The target was protein ArsC from Cyanophyceae.

Target sequence: MKKVMFACRKNSCRSQIAEGFAKTLGVGKIAVTSSGLEAAKVHPGAIEVMGEIGIDITDQTSKSIRDFNPEDYDAVISLCGCGVNLPEGWVLQEIFEDWLIDDPDGQPMETFRRVRDEIKAKVIRLIEQLSR

Starting minibinder sequence: SFFDRVLEDFKKEFEKAKEKRERGEKEGDRLRFVHEEVDENGDILYMMVFVRFDHKTGKYSVKDRLVKIGKHPTKEEEKRHEEVHKKIEKLLQ

Modelled complex:
């Protein structure tokens, strides 16, 4: 079973949404967590838009990527185009991708919904790629 | 080309790190080099190069990665990446 790290700058919104989808849609296929370049708080908007579609992420936490060992993972996905800022061990993972997904912070909930749906589609494709 | 510019800029940064190491400065033992461009299609492409000097062996080592944001590099881009990697290895010898 492949183990995946989702990362963004603060681990507050985009990577939390990705973790929520991957845990829900990837049950029995992949293991996942999320982290950021900095630890902060899970964004209320992320909790809200995931809750709108029946996915409860209230137990998820914002964590620093520095607290994890890259050797324990098979893949790392940056959701913010911030791959250039990740520690060396993460950038050199066998599977590394850098997505550029809009930051919805400070935007209307319609933007959160669009970002949520974009992340869902990318996570579905990732699960399919990693389950082959 | 992007790859020619990567190699050219890397040479300059590596020489700076090498001079620091030869002066005994620990920060010269490692180099994190990044070169990023937007290509003609509007895609963001970057290459990261990590160099380390091992005092036990007296040798440099290098690891690197080519990234295209939101996409995968093309097969031609991967081939060019491998060519640049080999040229960097020669520079470090």
């Amino acid at each position: 079973m492949k183990k995946v790290m989702f990362a963004c700058r603060k681990n507050s919104c985009r990577s939390q949404i990705a973790e929520g989808f991957a845990k829900t849609l990837g049950v029995g296929k992949i293991a996942v967590t999320s982290s950021g370049l900095e630890a902060a708080k899970v964004h209320p908007g992320a909790i809200e838009v995931m809750g709108e579609i029946g996915i409860d992420i209230t137990d998820q936490t914002s964590k620093s990527i520095r607290d994890f060992n890259p050797e324990d993972y098979d893949a790392v996905i940056s959701l913010c185009g911030c791959g250039v800022n990740l520690p060396e061990g993460w950038v050199l993972q066998e599977i590394f991708e850098d997505w550029l997904i809009d930051d919805p912070d400070g935007q209307p909930m319609e933007t959160f919904r669009r970002v949520r749906d974009e992340i869902k589609a990318k996570v579905i494709r990732l699960i399919e790629q990693l389950s082959r | 080309s992007f790859f020619d510019r990567v190699l050219e800029d890397f040479k300059k940064e590596f020489e700076k790190a090498k001079e620091k190491r030869e002066r005994g400065e620990k920060e010269g033992d490692r180099l994190r080099f990044v070169h990023e461009e937007v290509d003609e299609n509007g895609d963001i492409l970057y290459m990261m190069v990590f160099v380390r000097f091992d005092h036990k062996t007296g040798k440099y080592s290098v690891k690197d990665r080519l990234v295209k944001i939101g996409k995968h590099p093309t097969k031609e881009e991967e081939k060019r990446h491998e060519e640049v990697h080999k040229k960097i290895e020669k520079l470090l010898q």

All structures and binding outcomes described here were predicted by computation rather than measured.

## Step 1: Position 32

Carrying p.Arg32Tyr, the predicted complex appeared far less stable than that of the starting binder, which remained the working design. On the binder's first strand, Arg32 had hydrogen-bonded to the backbone of target Val84 and Leu86. The variant could not be placed reliably, suggesting that tyrosine could not replace arginine's long reach and multiple hydrogen-bond donors.

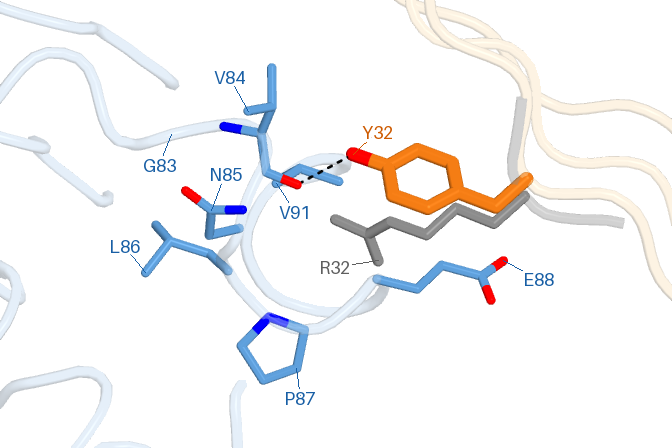
Close-up of p.Arg32Tyr near target Val84 and Leu86, with the old side chain gray, the new one orange and target residues blue. Throughout, dashed lines are the polar contacts of just the one model drawn; the text goes by what most predictions agree on, which may be fewer bonds.

## Step 2: Positions 65 and 72

With p.Arg65Lys and p.His72Lys, predicted affinity rose, and this variant became the working design. On the third strand, Arg65 had hydrogen-bonded to the backbone of target Val91 and Gln93 and lain against Val91 and Phe96. Lys65 kept the Gln93 bond and packed against Val91 and Leu92. Loop residue His72 had only grazed target Glu97 and Gln129, and Lys72 made no lasting contact. Neither mutation could be credited alone.

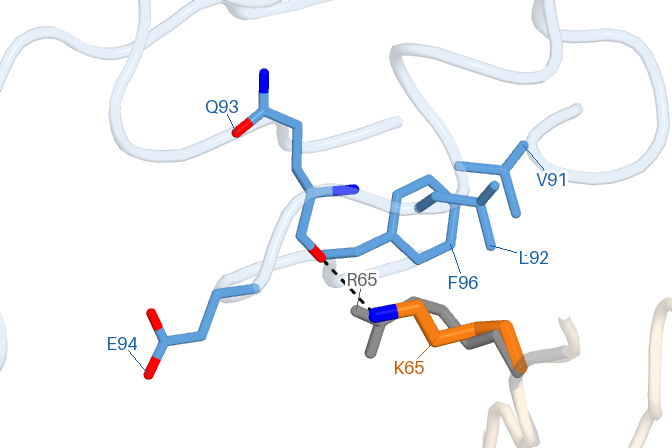
The p.Arg65Lys site with target Val91, Leu92, Gln93 and Phe96.

## Step 3: Position 50

In models of the complex, the p.Phe50Leu variant bound far less favorably than the working design and was dropped. Phe50, on the second strand, had covered target Glu88, Val91 and Leu92. Leucine no longer reached Val91, and binder Lys65 also lost that contact. A new salt bridge from binder Arg30 to target Glu88 apparently could not compensate.

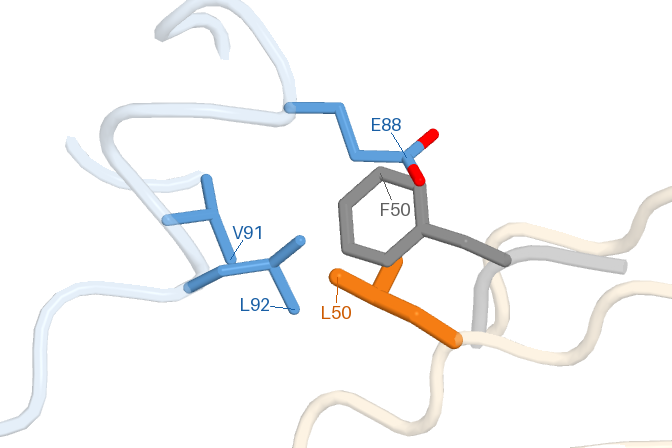
The p.Phe50Leu site with target Glu88, Val91 and Leu92.

## Step 4: Position 41

The p.Asn41Asp mutation registered as probably neutral for predicted affinity and was not kept. Neither residue at this loop position held a contact with the target, so the added charge had no evident partner.

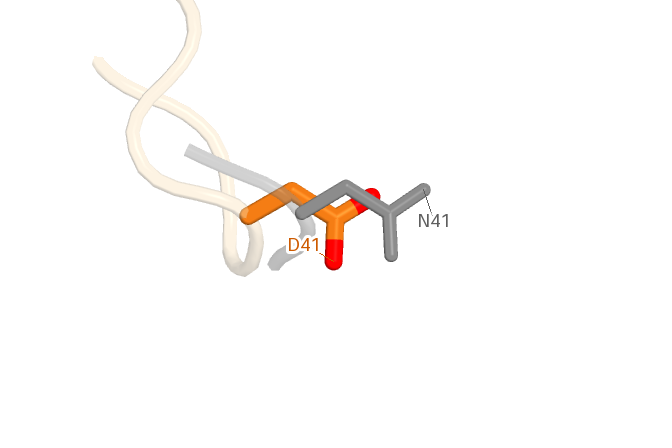
The p.Asn41Asp site, with no target residue close enough to draw.

## Step 5: Position 46

As modelled, p.Tyr46His rendered the binder less sticky toward the target and was set aside. Tyr46, on the second strand, had packed against target Val84 and Asp98 and hydrogen-bonded to Asp98. Histidine retained only Val84, probably because it was too short to span both residues.

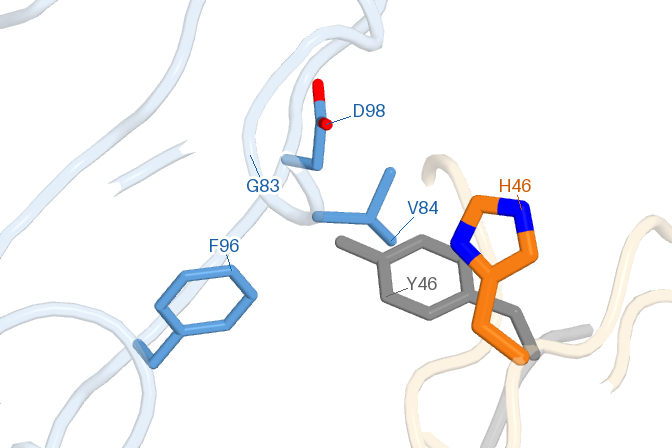
The p.Tyr46His site with target Val84 and Asp98.

## Step 6: Position 48

Carrying p.Met48Gln, the predicted complex appeared far less stable than that of the working design, which was retained. Met48, on the second strand, had nestled against target Val84 and Val91. The variant had no dependable binding orientation. Glutamine is similar in length, so the likely problem was a polar amide between two hydrophobic side chains.

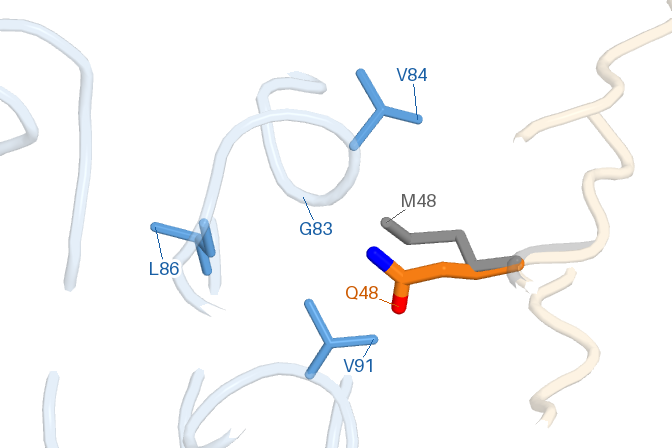
The p.Met48Gln variant laid onto the earlier pose, near target Val84 and Val91.

## Step 7: Position 70

The p.Gly70Asp variant's predicted affinity rose above that of the working design, which it replaced. Loop residue Gly70 had offered only a backbone-to-backbone hydrogen bond with target Asp98. Aspartate preserved this while packing against Trp99, hydrogen-bonding to the Leu100 backbone and forming a salt bridge with Lys122, additions that plausibly explained the gain. Elsewhere, binder Tyr46 picked up target Gly83, and binder Lys65 released Leu92.

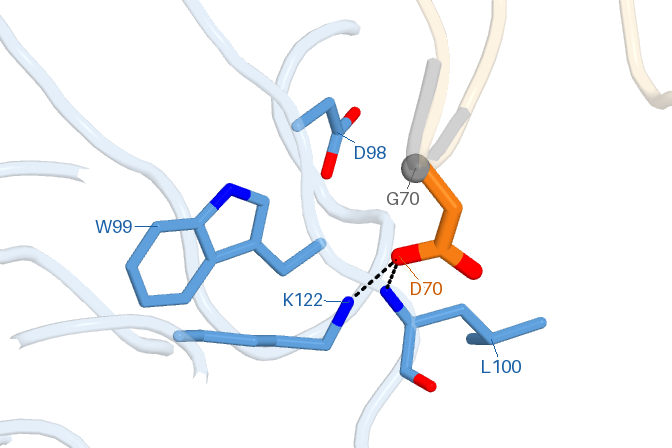
The p.Gly70Asp site with target Asp98, Trp99, Leu100 and Lys122.

## Step 8: Positions 32 and 65

With p.Arg32Ala and p.Lys65Leu, the modelled binder bound far less favorably than the working design, and both were discarded. Its placement was uncertain. Neither new side chain could donate hydrogen bonds, as Arg32 had to the backbone of target Val84 and Leu86, and Lys65 to that of Gln93. Either loss, or both, could have been responsible.

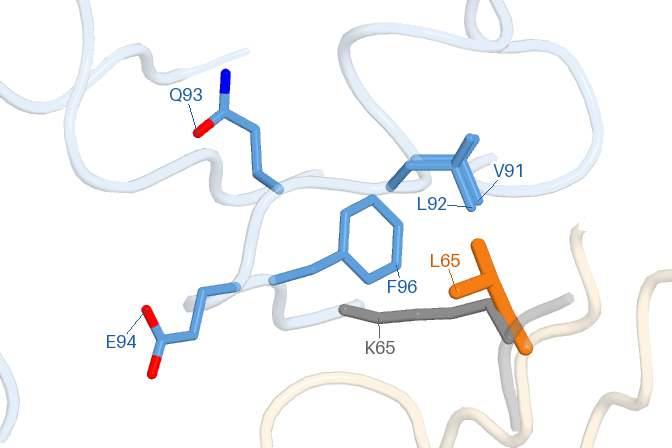
The p.Lys65Leu site, with the variant laid onto the earlier pose near target Val91, Gln93 and Phe96.

## Step 9: Position 69

The p.Ile69Arg mutation was flagged as a predicted affinity loss and was not adopted. Loop residue Ile69 had rested on target Asp98 and Leu100. Arginine formed a salt bridge with Asp98 but left Leu100. Binder Asp70 gained packing on Leu100 and Lys65 on Leu92, while Tyr46 lost Gly83. On balance, hydrophobic packing seemed more valuable here than a charge pair.

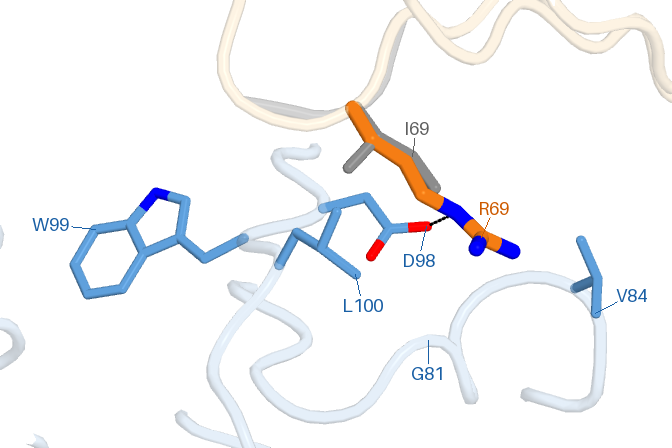
The p.Ile69Arg site with target Asp98 and Leu100.

## Step 10: Position 72

In the prediction, p.Lys72Tyr left the binder about as sticky as the working design, so lysine stayed. Lys72 had only brushed target Glu97, whereas tyrosine packed against and hydrogen-bonded to both Glu97 and Gln129. Binder Tyr46 lost its contact with Gly83. The contacts did not clearly explain why the new bonds brought no benefit.

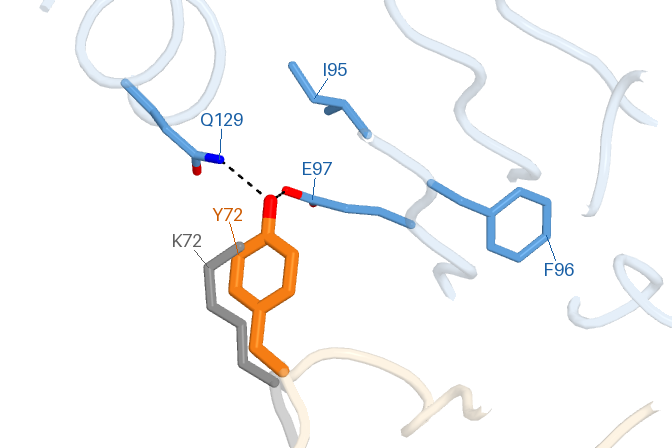
The p.Lys72Tyr site with target Glu97 and Gln129.

## Step 11: Positions 32 and 70

Carrying p.Arg32Lys and p.Asp70Met, the predicted complex appeared far less stable, and the working design stood. No trustworthy arrangement emerged. Lysine kept the charge of Arg32 but not its branched hydrogen-bonding group, and methionine could not reproduce the salt bridge from Asp70 to target Lys122. The two effects could not be separated.

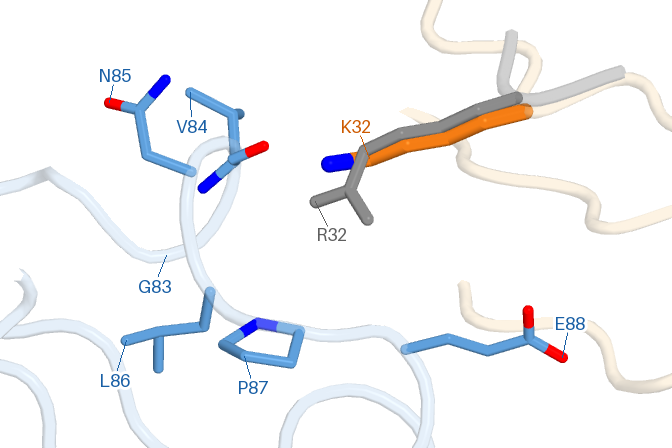
The p.Arg32Lys site, with the variant laid onto the earlier pose near target Val84 and Leu86.

## Step 12: Positions 71 and 78

With p.Lys71Gly and p.Glu78Lys, predicted affinity stayed roughly level, and neither was carried forward. Position 71, in a loop, and position 78, in the second helix, made no persistent target contact before or after.

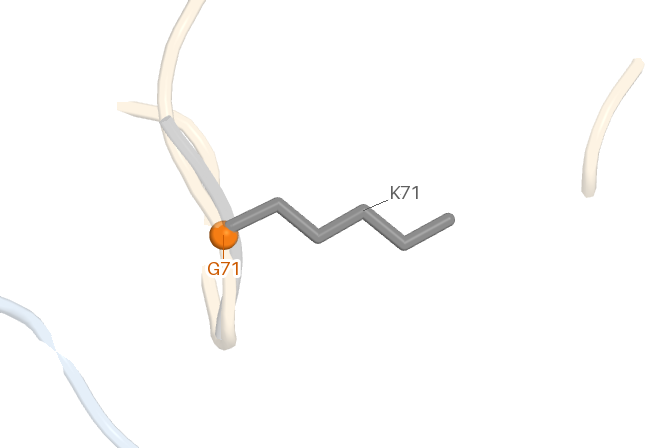
The p.Lys71Gly site, with no target residue within drawing range.

## Step 13: Positions 64 and 65

In models, the variant with p.Asp64Gln and p.Lys65Glu bound far less favorably than the working design and was dropped. It could not be positioned with confidence. Asp64, on the third strand, had merely skimmed target Leu92, whereas Lys65 had packed against Val91 and Phe96 and bonded to the Gln93 backbone. Charge reversal at position 65 was therefore the likelier cause, though this pair did not isolate it.

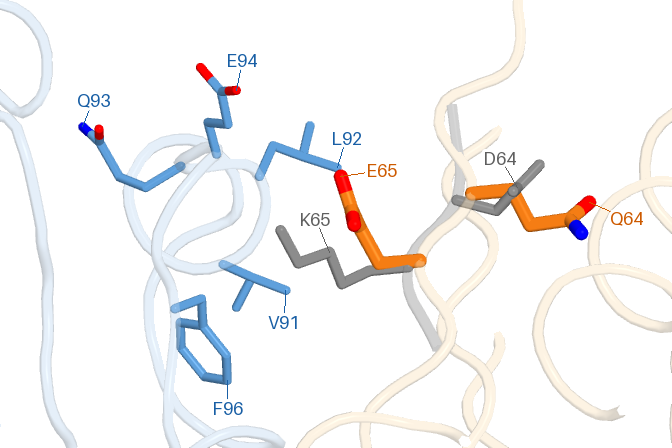
The p.Lys65Glu and p.Asp64Gln variant laid onto the earlier pose, near target Val91, Leu92, Gln93 and Phe96.

## Step 14: Positions 36 and 52

Together, p.Glu36Gln and p.Arg52Leu registered little change in predicted affinity and were not kept. On the first strand, both Glu36 and Gln36 made only glancing contact with target Val84. On the second, Leu52 gave up the salt bridge from Arg52 to target Glu88, suggesting that this bridge was dispensable.

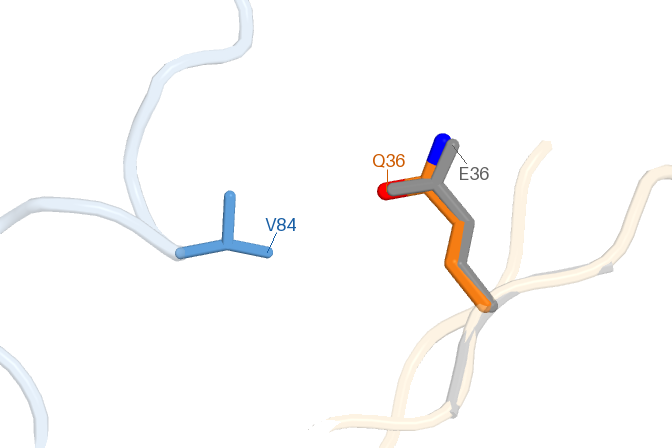
The p.Glu36Gln site with target Val84.

## Step 15: Position 65

As modelled, p.Lys65Asp rendered the binder far less sticky than the working design and was discarded. The variant had no well-defined placement. Short, negatively charged aspartate could neither donate lysine's hydrogen bond to the target Gln93 backbone nor readily cover Val91 and Phe96. This single mutation supported the inference that the site favored a long, positive side chain.

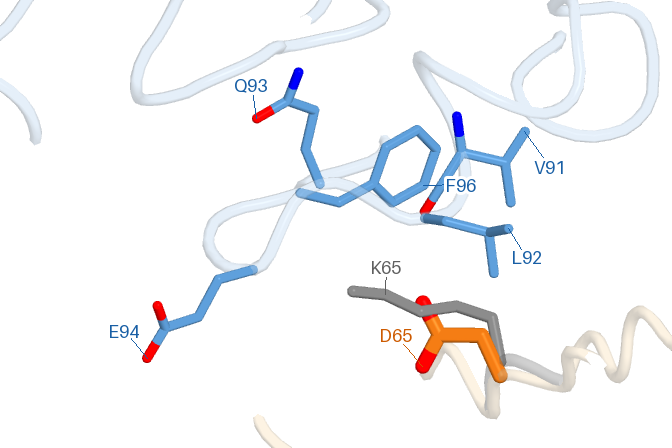
The p.Lys65Asp variant laid onto the earlier pose, near target Val91, Gln93 and Phe96.

## Step 16: Position 36

Carrying p.Glu36Met, the predicted complex appeared about as stable as that of the working design, which stayed unchanged. Like glutamate, methionine scarcely reached target Val84, so its hydrophobicity probably went unused.

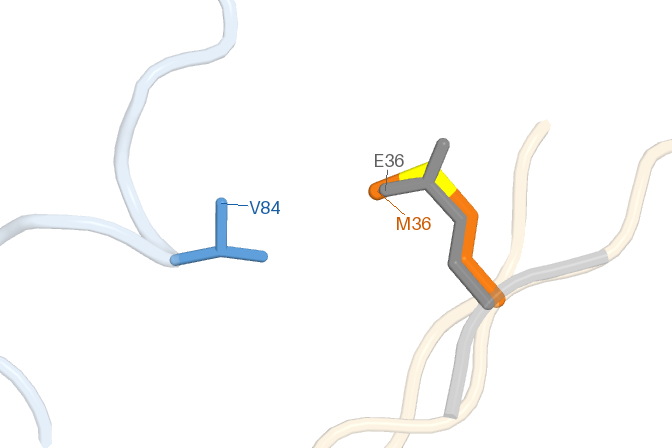
The p.Glu36Met site with target Val84.

## Step 17: Position 50

The p.Phe50Asn variant's predicted affinity sank below that of the working design, so phenylalanine stayed. Asparagine touched target Glu88 but lost Val91 and Leu92. Binder Arg32 and Met48 gained contacts with Glu88, and Lys65 bonded to the Glu94 backbone, while Tyr46, Met48 and Lys65 lost packing on Asp98, Val84 and Phe96, respectively. Both replacements for Phe50 thus uncovered Val91, suggesting that the large ring mattered. The contacts did not explain why asparagine cost less than leucine.

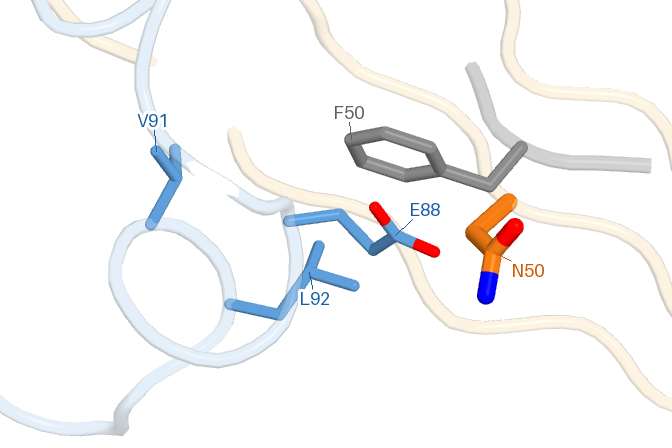
The p.Phe50Asn site with target Glu88, Val91 and Leu92.

## Step 18: Position 23

In models of the complex, the p.Arg23Lys variant bound about as favorably as the working design and was not adopted. This conservative exchange lay in the first helix, where neither side chain steadily engaged the target.

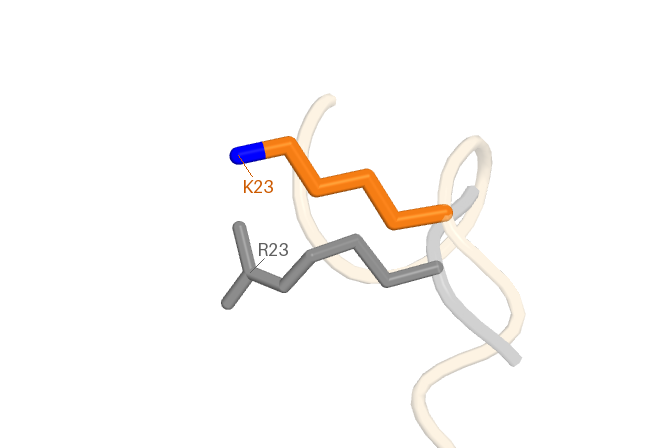
The p.Arg23Lys site, with no target residue near enough to draw.

## Final design and target preferences

The best design carried p.Arg65Lys, p.Gly70Asp and p.His72Lys. Its interface was modelled with confidence, and its predicted binding was far better than that of the starting binder.

Final sequence: SFFDRVLEDFKKEFEKAKEKRERGEKEGDRLRFVHEEVDENGDILYMMVFVRFDHKTGKYSVKDKLVKIDKKPTKEEEKRHEEVHKKIEKLLQ

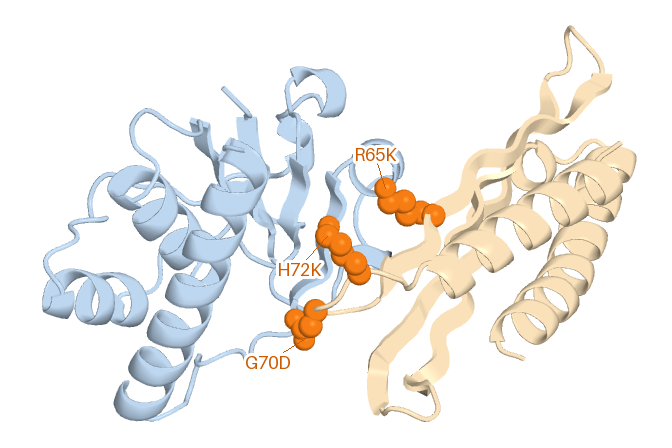
The whole final complex, with the target pale blue, the binder pale orange and side chains that differ from the start as orange spheres.

The predictions favored a binder sheet that covered target Val84, Val91, Leu92 and Phe96 with nonpolar surface: methionine at position 48, phenylalanine at 50, and tyrosine at 46, which also reached target Asp98. Binder Val34, Lys63 and Val67 contributed packing but were never varied. Around this patch, the predictions favored long, positive hydrogen-bond donors facing the target backbone, namely Arg32 at Val84 and Leu86, and Lys65 at Gln93. In the adjoining loop, they favored hydrophobic Ile69 against target Leu100 and acidic Asp70 beside target Lys122.

The predictions disfavored replacing Arg32, placing an acid at 65, making 48 polar, shrinking the rings at 46 or 50, and trading the packing of Ile69 for a salt bridge. The changes tried at binder positions 23, 36, 41, 52, 71 and 78, and tyrosine at 72, made little predicted difference.